The target is a YbhB/YbcL family Raf kinase inhibitor-like protein from Microbacteriaceae. Its site consists mostly of loops, with several acidic side chains, and the binder is an antibody Fv.

Target: MPNDPYEKLAPVPKLAVRAPFTNGDTLPDANVAPSHGGQGRSPALEWDAVDGAAAYLVTCYDPDAPTMSGFWHWVVYNIPGGVTSLPEGAGTGDEVDLPEGAKAGFNETLGREYRGAAPPAGHGPHRYFFTVSALDATLDIPDNLTGARVNFMAREHVIARGHVHAVFENTGA

Starting design: VH: EVQLQESGPSLVKPSQTLSLTCSVTGDSKKKKAWSWIRKFPGNKLEYMGYITSKGTTYYHPSLKSRISITRDTSKNQHYLQLSSVTTEDTATYYCANVKLVYWGEGTLVTVSA VL: DIVLTQSPATLSVTPGDSVSLSCRASQSIFHLLHWYQQKSHESPRLLIKYASNLESGIPSRFSGSGSGTDFTLSINSVETEDFGMYFCQQRVSFPFTFGGGTKLEIK

Computed backbone of the complex, before any changes:
Amino acid sequence: MPNDPYEKLAPVPKLAVRAPFTNGDTLPDANVAPSHGGQGRSPALEWDAVDGAAAYLVTCYDPDAPTMSGFWHWVVYNIPGGVTSLPEGAGTGDEVDLPEGAKAGFNETLGREYRGAAPPAGHGPHRYFFTVSALDATLDIPDNLTGARVNFMAREHVIARGHVHAVFENTGA
Amino acid sequence: EVQLQESGPSLVKPSQTLSLTCSVTGDSKKKKAWSWIRKFPGNKLEYMGYITSKGTTYYHPSLKSRISITRDTSKNQHYLQLSSVTTEDTATYYCANVKLVYWGEGTLVTVSA
Amino acid sequence: DIVLTQSPATLSVTPGDSVSLSCRASQSIFHLLHWYQQKSHESPRLLIKYASNLESGIPSRFSGSGSGTDFTLSINSVETEDFGMYFCQQRVSFPFTFGGGTKLEIK
């Protein structure tokens, strides 16, 4: 069985997450790295509001990356509870189009921007999971944490979670 | 607080390059990502493109072969160049932040022989 | 490109009237629609973001609603300083297109 990034998480109510793609679709060129023919923009995302959410955490995670620990492409936390969408390109650059109050953690290249999909040739398709976690509090955490650490610090505050994923394969030349 | 001001020529001949400067004053240390917008006669607005805090650029597809957005962070300035202009490029040009919260005053550029 | 169609093109009102301006998208833009005001000889001003979130400093007589493809900007009890152009803009897909505008004029 492929690695399920949600299997060991504490169970919470599901929230619906929407993107310009549905589960299992090929990731649009807009969201693929320039090195792989894409534009490097984060996708537009929308999710259902959760009663009691003070904040949201949005991440993009590739569990299929050859790092023994996956690859975090994007980490955005403290999105205000009244905000239930992000525009395309919200993760481009440091804080371009992030909602007021939102913070970016470090991706796996130790930047804060969305990193487009760039899997190695010959690996078959990689999965890119866009996860929204509703939190009952804003996070008071250091501003230099990576995706795994931000999720760890948030774990007791999650009151709902949902995701959508797309796939992308580098078939080589 | 954050203030933007466009500068450059008001008249450009067809086939030449339109060059504009946006100067930013105020609390600019939080913002390094900027955009250019133009308003045509008849009130049509166009989001021409933007430059991110990392220097990556995104351009409207219809302009991609002719447009360049660059910046000089030490001067708090960013620049628009639009090559091979025609009379259809006559517009008021605005600089703004990417979220379009802060706008410059706008500068009318007329393309005429 | 996503096309935004604003209606009516011109709306003439008496101060004190309440009005609604329409913006319709050619495809779903979720809640990612912003509204801007532009008065004569001024730069555009952001009024509403994410369809319904009032920007800081904007009077509470302005409100927004809608999702998907149909959006409305409402002004309760129009004041003389409200006349000018109103534009919607989508931010779901680059290029971030604007509507053609509605001119609000005082009768």

Binder residues are marked VH or VL, unmarked residues belong to the target, and numbering is sequential along each chain. All structures and binding effects are computed estimates that await experimental confirmation.

## Variant 1

Problem: If we swap in VH K54D/K99R and VL L32V, does the binder hold on any differently?

Solution: Yes, its predicted hold is far weaker. Originally, VH K99 lies against D97 and L98 and hydrogen-bonds to the L98 backbone, VL L32 covers S85, L86 and P87, and VH K54 grazes E113. The variant cannot be placed reliably, and no single change can be blamed.

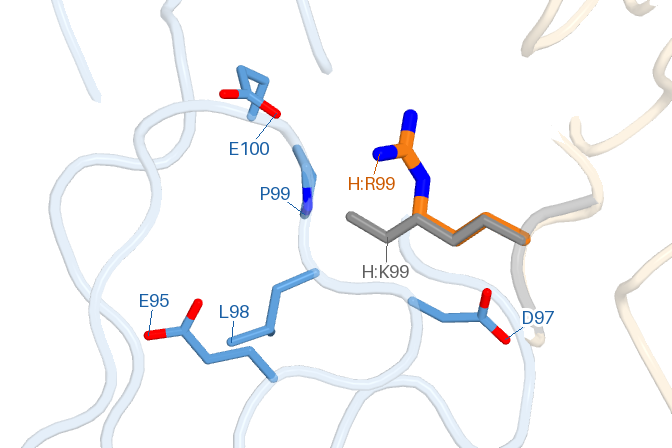
VH K99R overlaid on the earlier pose, with the old side chain gray, the new one orange, and target residues including D97 and L98 blue. Each close-up shows one of several predicted models, with close polar atoms joined by dashes; the text counts only contacts that most of the models share.

## Variant 2

Problem: Would VL F94I strengthen the binder's grip?

Solution: No, the modelled grip weakens greatly, leaving no dependable pose. In CDR-L3, VL F94 hydrogen-bonds to E88 through its own backbone. Isoleucine could do the same, so this contact does not explain the loss.

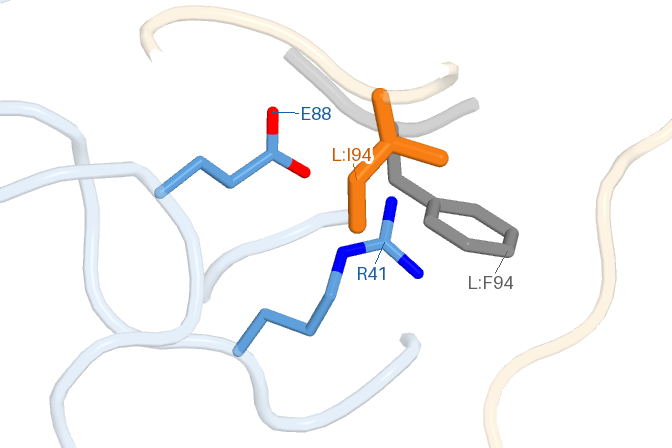
VL F94I beside R41 and E88.

## Variant 3

Problem: Is VL L32Y a gain-of-affinity change?

Solution: No, it reduces predicted affinity. The CDR-L1 leucine rests on S85, L86 and P87. A larger, more polar tyrosine may fit that stretch poorly, though its placement is uncertain.

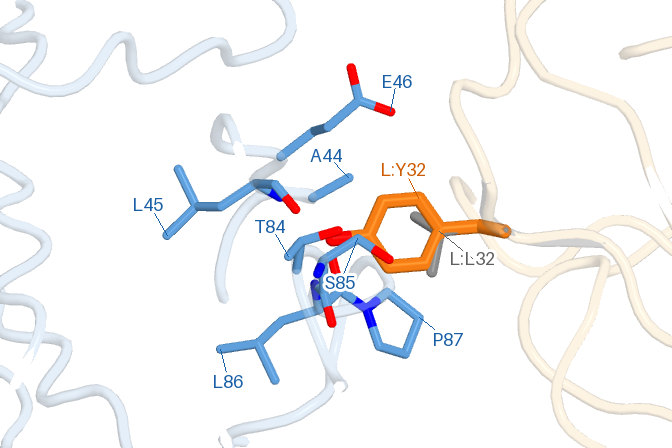
VL L32Y overlaid on the earlier pose, near S85, L86 and P87.

## Variant 4

Problem: Does VH K99S with VL H31R/L32F tend to improve or spoil binding?

Solution: It is predicted to spoil it. The changes replace the lysine that meets D97 and L98, the histidine that hydrogen-bonds to E46, and the leucine over S85 to P87. No trustworthy pose emerges, and their effects cannot be separated.

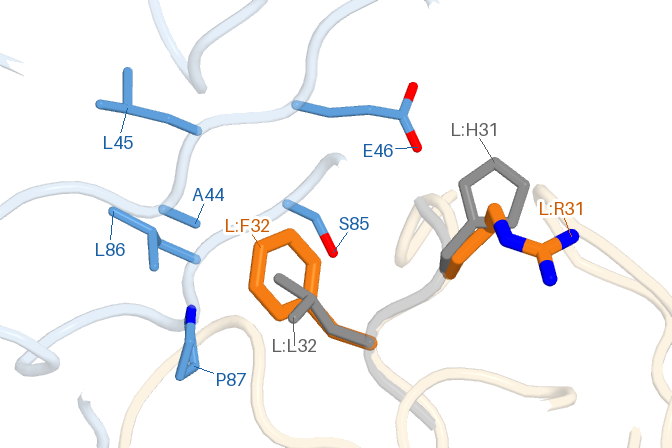
VL H31R/L32F overlaid on the earlier pose, near E46, S85 and P87.

## Variant 5

Problem: How does VL V92I compare with the best design so far?

Solution: It is expected to fall far short of the starting design. VL V92 in CDR-L3 sits against A44. Isoleucine adds just one carbon, yet the pose becomes uncertain, suggesting little spare room here.

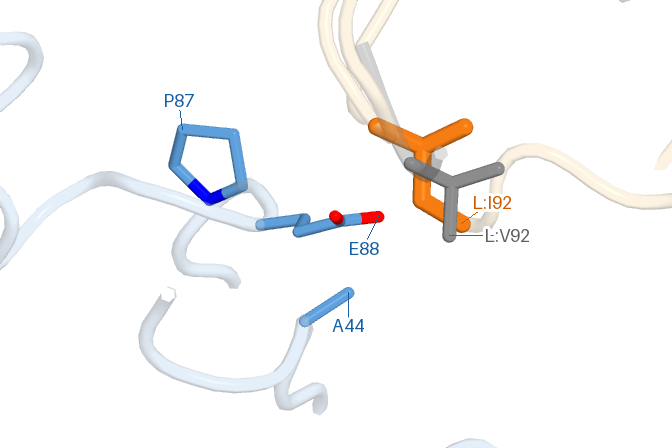
VL V92I beside A44, P87 and E88.

## Variant 6

Problem: If we swap in VH K99T and VL F30M/F94Y, does the hold change?

Solution: Yes, the binder is predicted to hold on far better, and all three changes are carried forward. VL M30 keeps the phenylalanine's contacts with A19 and E46 and adds R18 and A44, perhaps because a flexible chain follows the surface better. VL Y94 lies against R41, E88 and G89, replacing a backbone hydrogen bond to E88. VH T99 gives up L98 and only brushes D97.

Elsewhere, VH K54 gains contact with D94, VL Y50 with S85, and VL F96 with E88. VH S53 loses its packing against D94, VH Y58 its hydrogen bond to Q39, and VL L32 its contact with L86. Broader VL packing may explain the gain, but the credit belongs to the changes as a group.

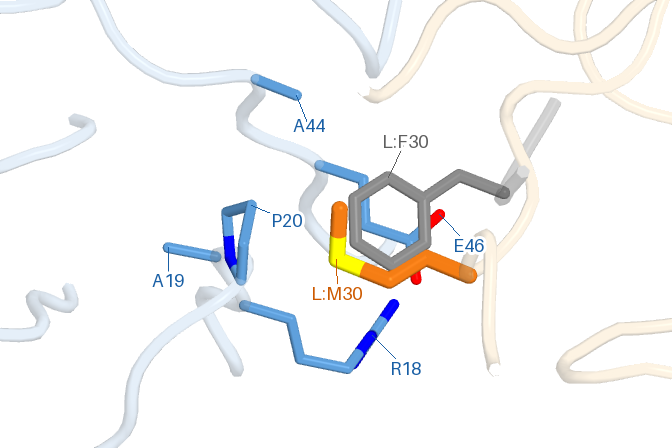
VL F30M among R18, A19, A44 and E46.

## Variant 7

Problem: Would VL L32F tighten the grip of this new design?

Solution: No, the computed grip is much weaker. VL L32 now rests on S85 and P87, and phenylalanine yields no reliable pose. Since tyrosine also hurts, ring bulk is a likelier problem than the hydroxyl.

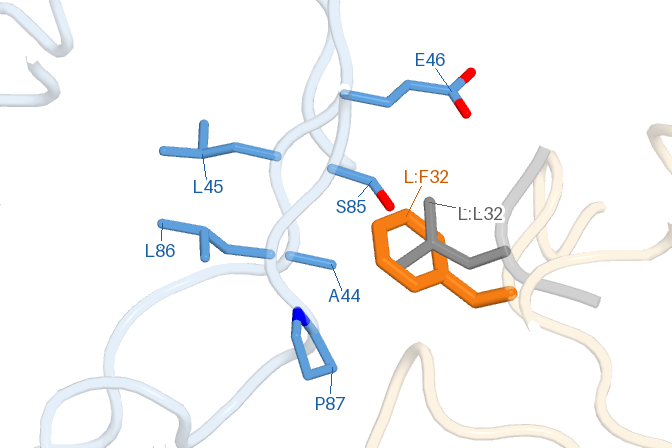
VL L32F beside E46, S85 and P87.

## Variant 8

Problem: Is VL M30A a gain-of-affinity change?

Solution: No, predicted affinity drops sharply. Methionine spans R18, A19, A44 and E46. Alanine's methyl group is presumably too short to cover that patch, although the new contacts cannot be established.

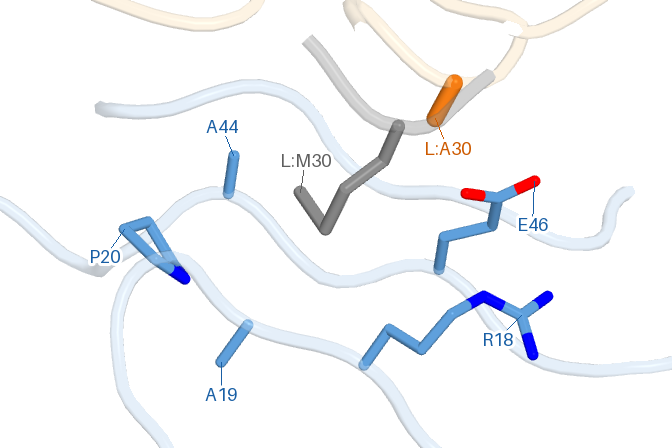
VL M30A beside R18, A19, A44 and E46.

## Variant 9

Problem: Does VH V98R tend to improve or spoil binding?

Solution: It is predicted to improve it, and the change is kept. Valine at this CDR-H3 position simply leans on D97. Arginine retains that contact, adds a salt bridge to D97, and hydrogen-bonds to the backbones of G89 and T92. Its long, positively charged side chain appears well suited to a carboxylate near backbone carbonyls. VH K31 also picks up V96.

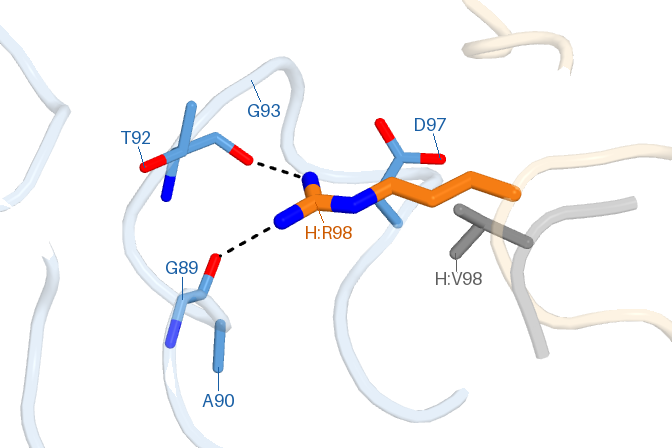
VH V98R with G89, T92 and D97.

## Variant 10

Problem: How does VH T52D compare with the best design so far?

Solution: It is expected to underperform by a wide margin. The CDR-H2 threonine sits against G93, which aspartate scarcely reaches. VH K31 loses V96, and a new salt bridge from VH K54 to E113 does not compensate. Negative charge may be unwelcome beside this acidic loop.

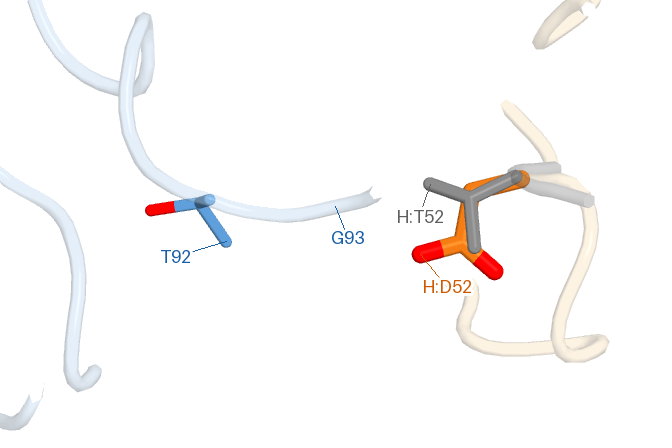
VH T52D beside T92 and G93.

## Variant 11

Problem: If we swap in VL L32F with VH R98 present, does the binder hold on differently?

Solution: Yes, it loses much of its predicted hold. The ring extends beyond leucine's S85 and P87 to A44, L45, E46 and L86. However, VL M30 and VL V92 both lose A44, and VL R91 loses its backbone hydrogen bond with E88. The ring seems to gain contacts at its neighbours' expense.

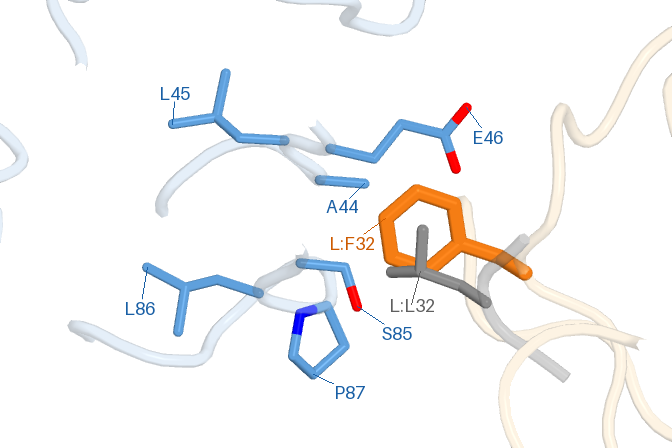
VL L32F between A44 to E46 and S85 to P87.

## Variant 12

Problem: Would VL M30A strengthen the grip alongside VH R98?

Solution: No, the modelled grip again weakens greatly, with no settled pose. The arginine apparently cannot make up for losing methionine's coverage of R18, A19, A44 and E46.

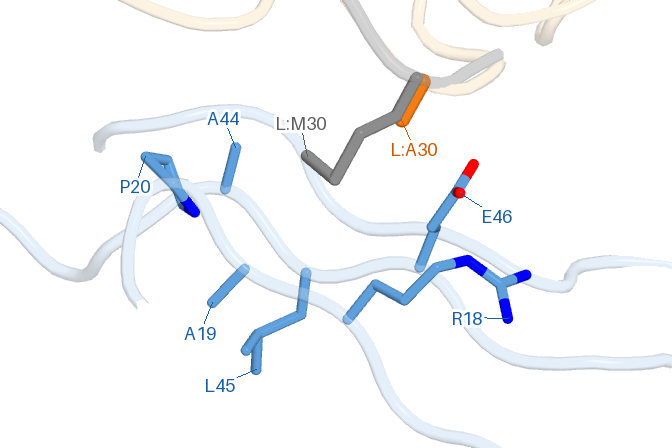
VL M30A overlaid on the earlier pose, near R18, A19, A44 and E46.

## Variant 13

Problem: Does VH K31Y/Y50F with VL L32M bring a gain in affinity?

Solution: No, computed affinity falls steeply. VH K31 contacts D94 and V96, and VH Y50 skims T92, whereas neither replacement touches the target consistently. VL M32 keeps P87 but drops S85, and VL M30 loses A44. Together these losses plausibly outweigh a new salt bridge between VH K30 and E100.

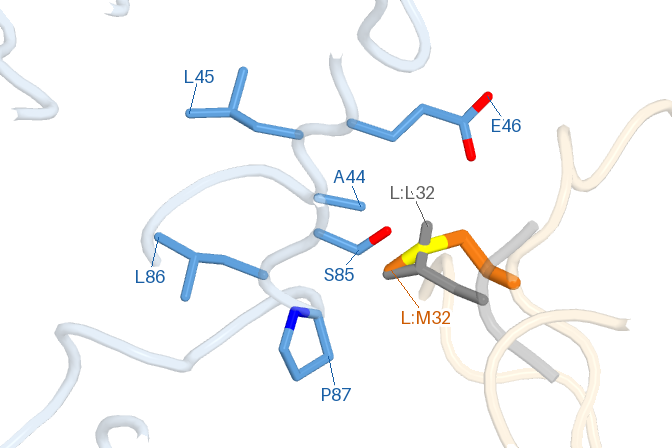
VL L32M beside S85, L86 and P87.

## Variant 14

Problem: Does VL M30L/S93L/F96V tend to improve or spoil binding?

Solution: It is predicted to spoil it severely. Beforehand, VL M30 covers the patch around A19, VL F96 presses against E88, and VL S93 just reaches E88. Shortening the first two might cost packing, but the pose is uncertain and no change is tested alone.

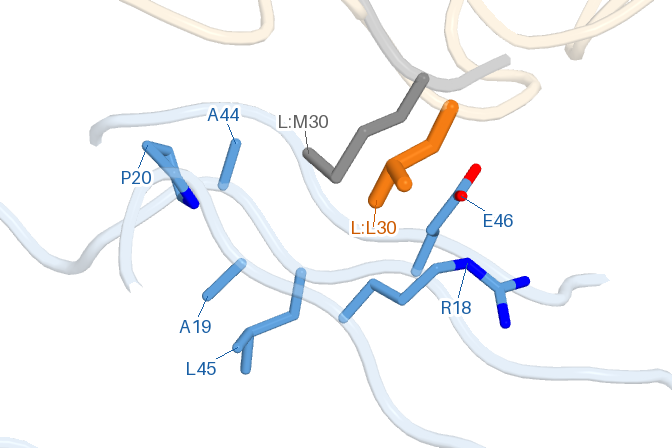
VL M30L overlaid on the earlier pose, near R18, A19, A44 and E46.

## Variant 15

Problem: How does VH R98G with VL N53E/Y94F compare with the best design so far?

Solution: It is expected to do far worse. VH G98 loses all the arginine's contacts with G89, T92 and D97, and VL E53 loses a faint touch on G82. VL F94 keeps R41 but trades packing against E88 for a backbone hydrogen bond.

VH T52 shifts from G93 to T92, VH S53 hydrogen-bonds to the D94 backbone, VH K54 pairs with E113, and VH K31 leaves V96. Losing the arginine probably contributes, given variant 9, though its share is unknown.

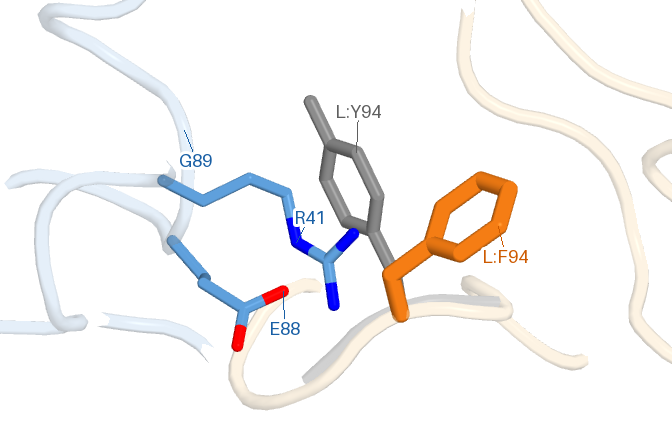
VL Y94F with R41, E88 and G89.

## What the predictions favor

The best design overall is variant 9, carrying VH V98R/K99T and VL F30M/F94Y. It is predicted to bind far better than the starting design, and its interface is modelled with confidence.

Final design: VH: EVQLQESGPSLVKPSQTLSLTCSVTGDSKKKKAWSWIRKFPGNKLEYMGYITSKGTTYYHPSLKSRISITRDTSKNQHYLQLSSVTTEDTATYYCANRTLVYWGEGTLVTVSA VL: DIVLTQSPATLSVTPGDSVSLSCRASQSIMHLLHWYQQKSHESPRLLIKYASNLESGIPSRFSGSGSGTDFTLSINSVETEDFGMYFCQQRVSYPFTFGGGTKLEIK

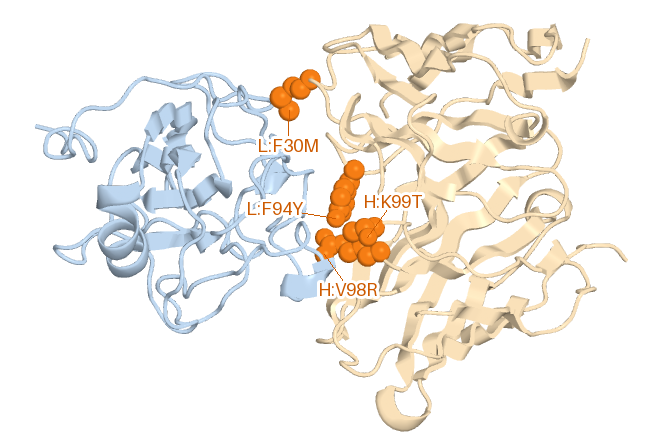
The final complex, with the target pale blue, the binder pale orange, and side chains that differ from the start as orange spheres.

On VH, the predictions favor arginine at position 98, pairing with D97 and reaching the G89 and T92 backbones. VH K31 over D94 and V96, and a neutral VH T52 against G93, accompany it.

On VL, they favor a long, flexible methionine at 30, leucine at 32 over S85 and P87, and a compact valine at 92 against A44. The aromatic VL Y94 and VL F96 meet E88, although their individual contributions are not isolated. VL H31 and VL R91 supply hydrogen bonds to E46 and E88, respectively, while VL Y50 rests on S85.

The predictions disfavor alanine at VL 30, aromatic rings at VL 32, isoleucine at VL 92 or 94, and aspartate at VH 52. They also argue against adding contacts at one position when doing so breaks those of its neighbours.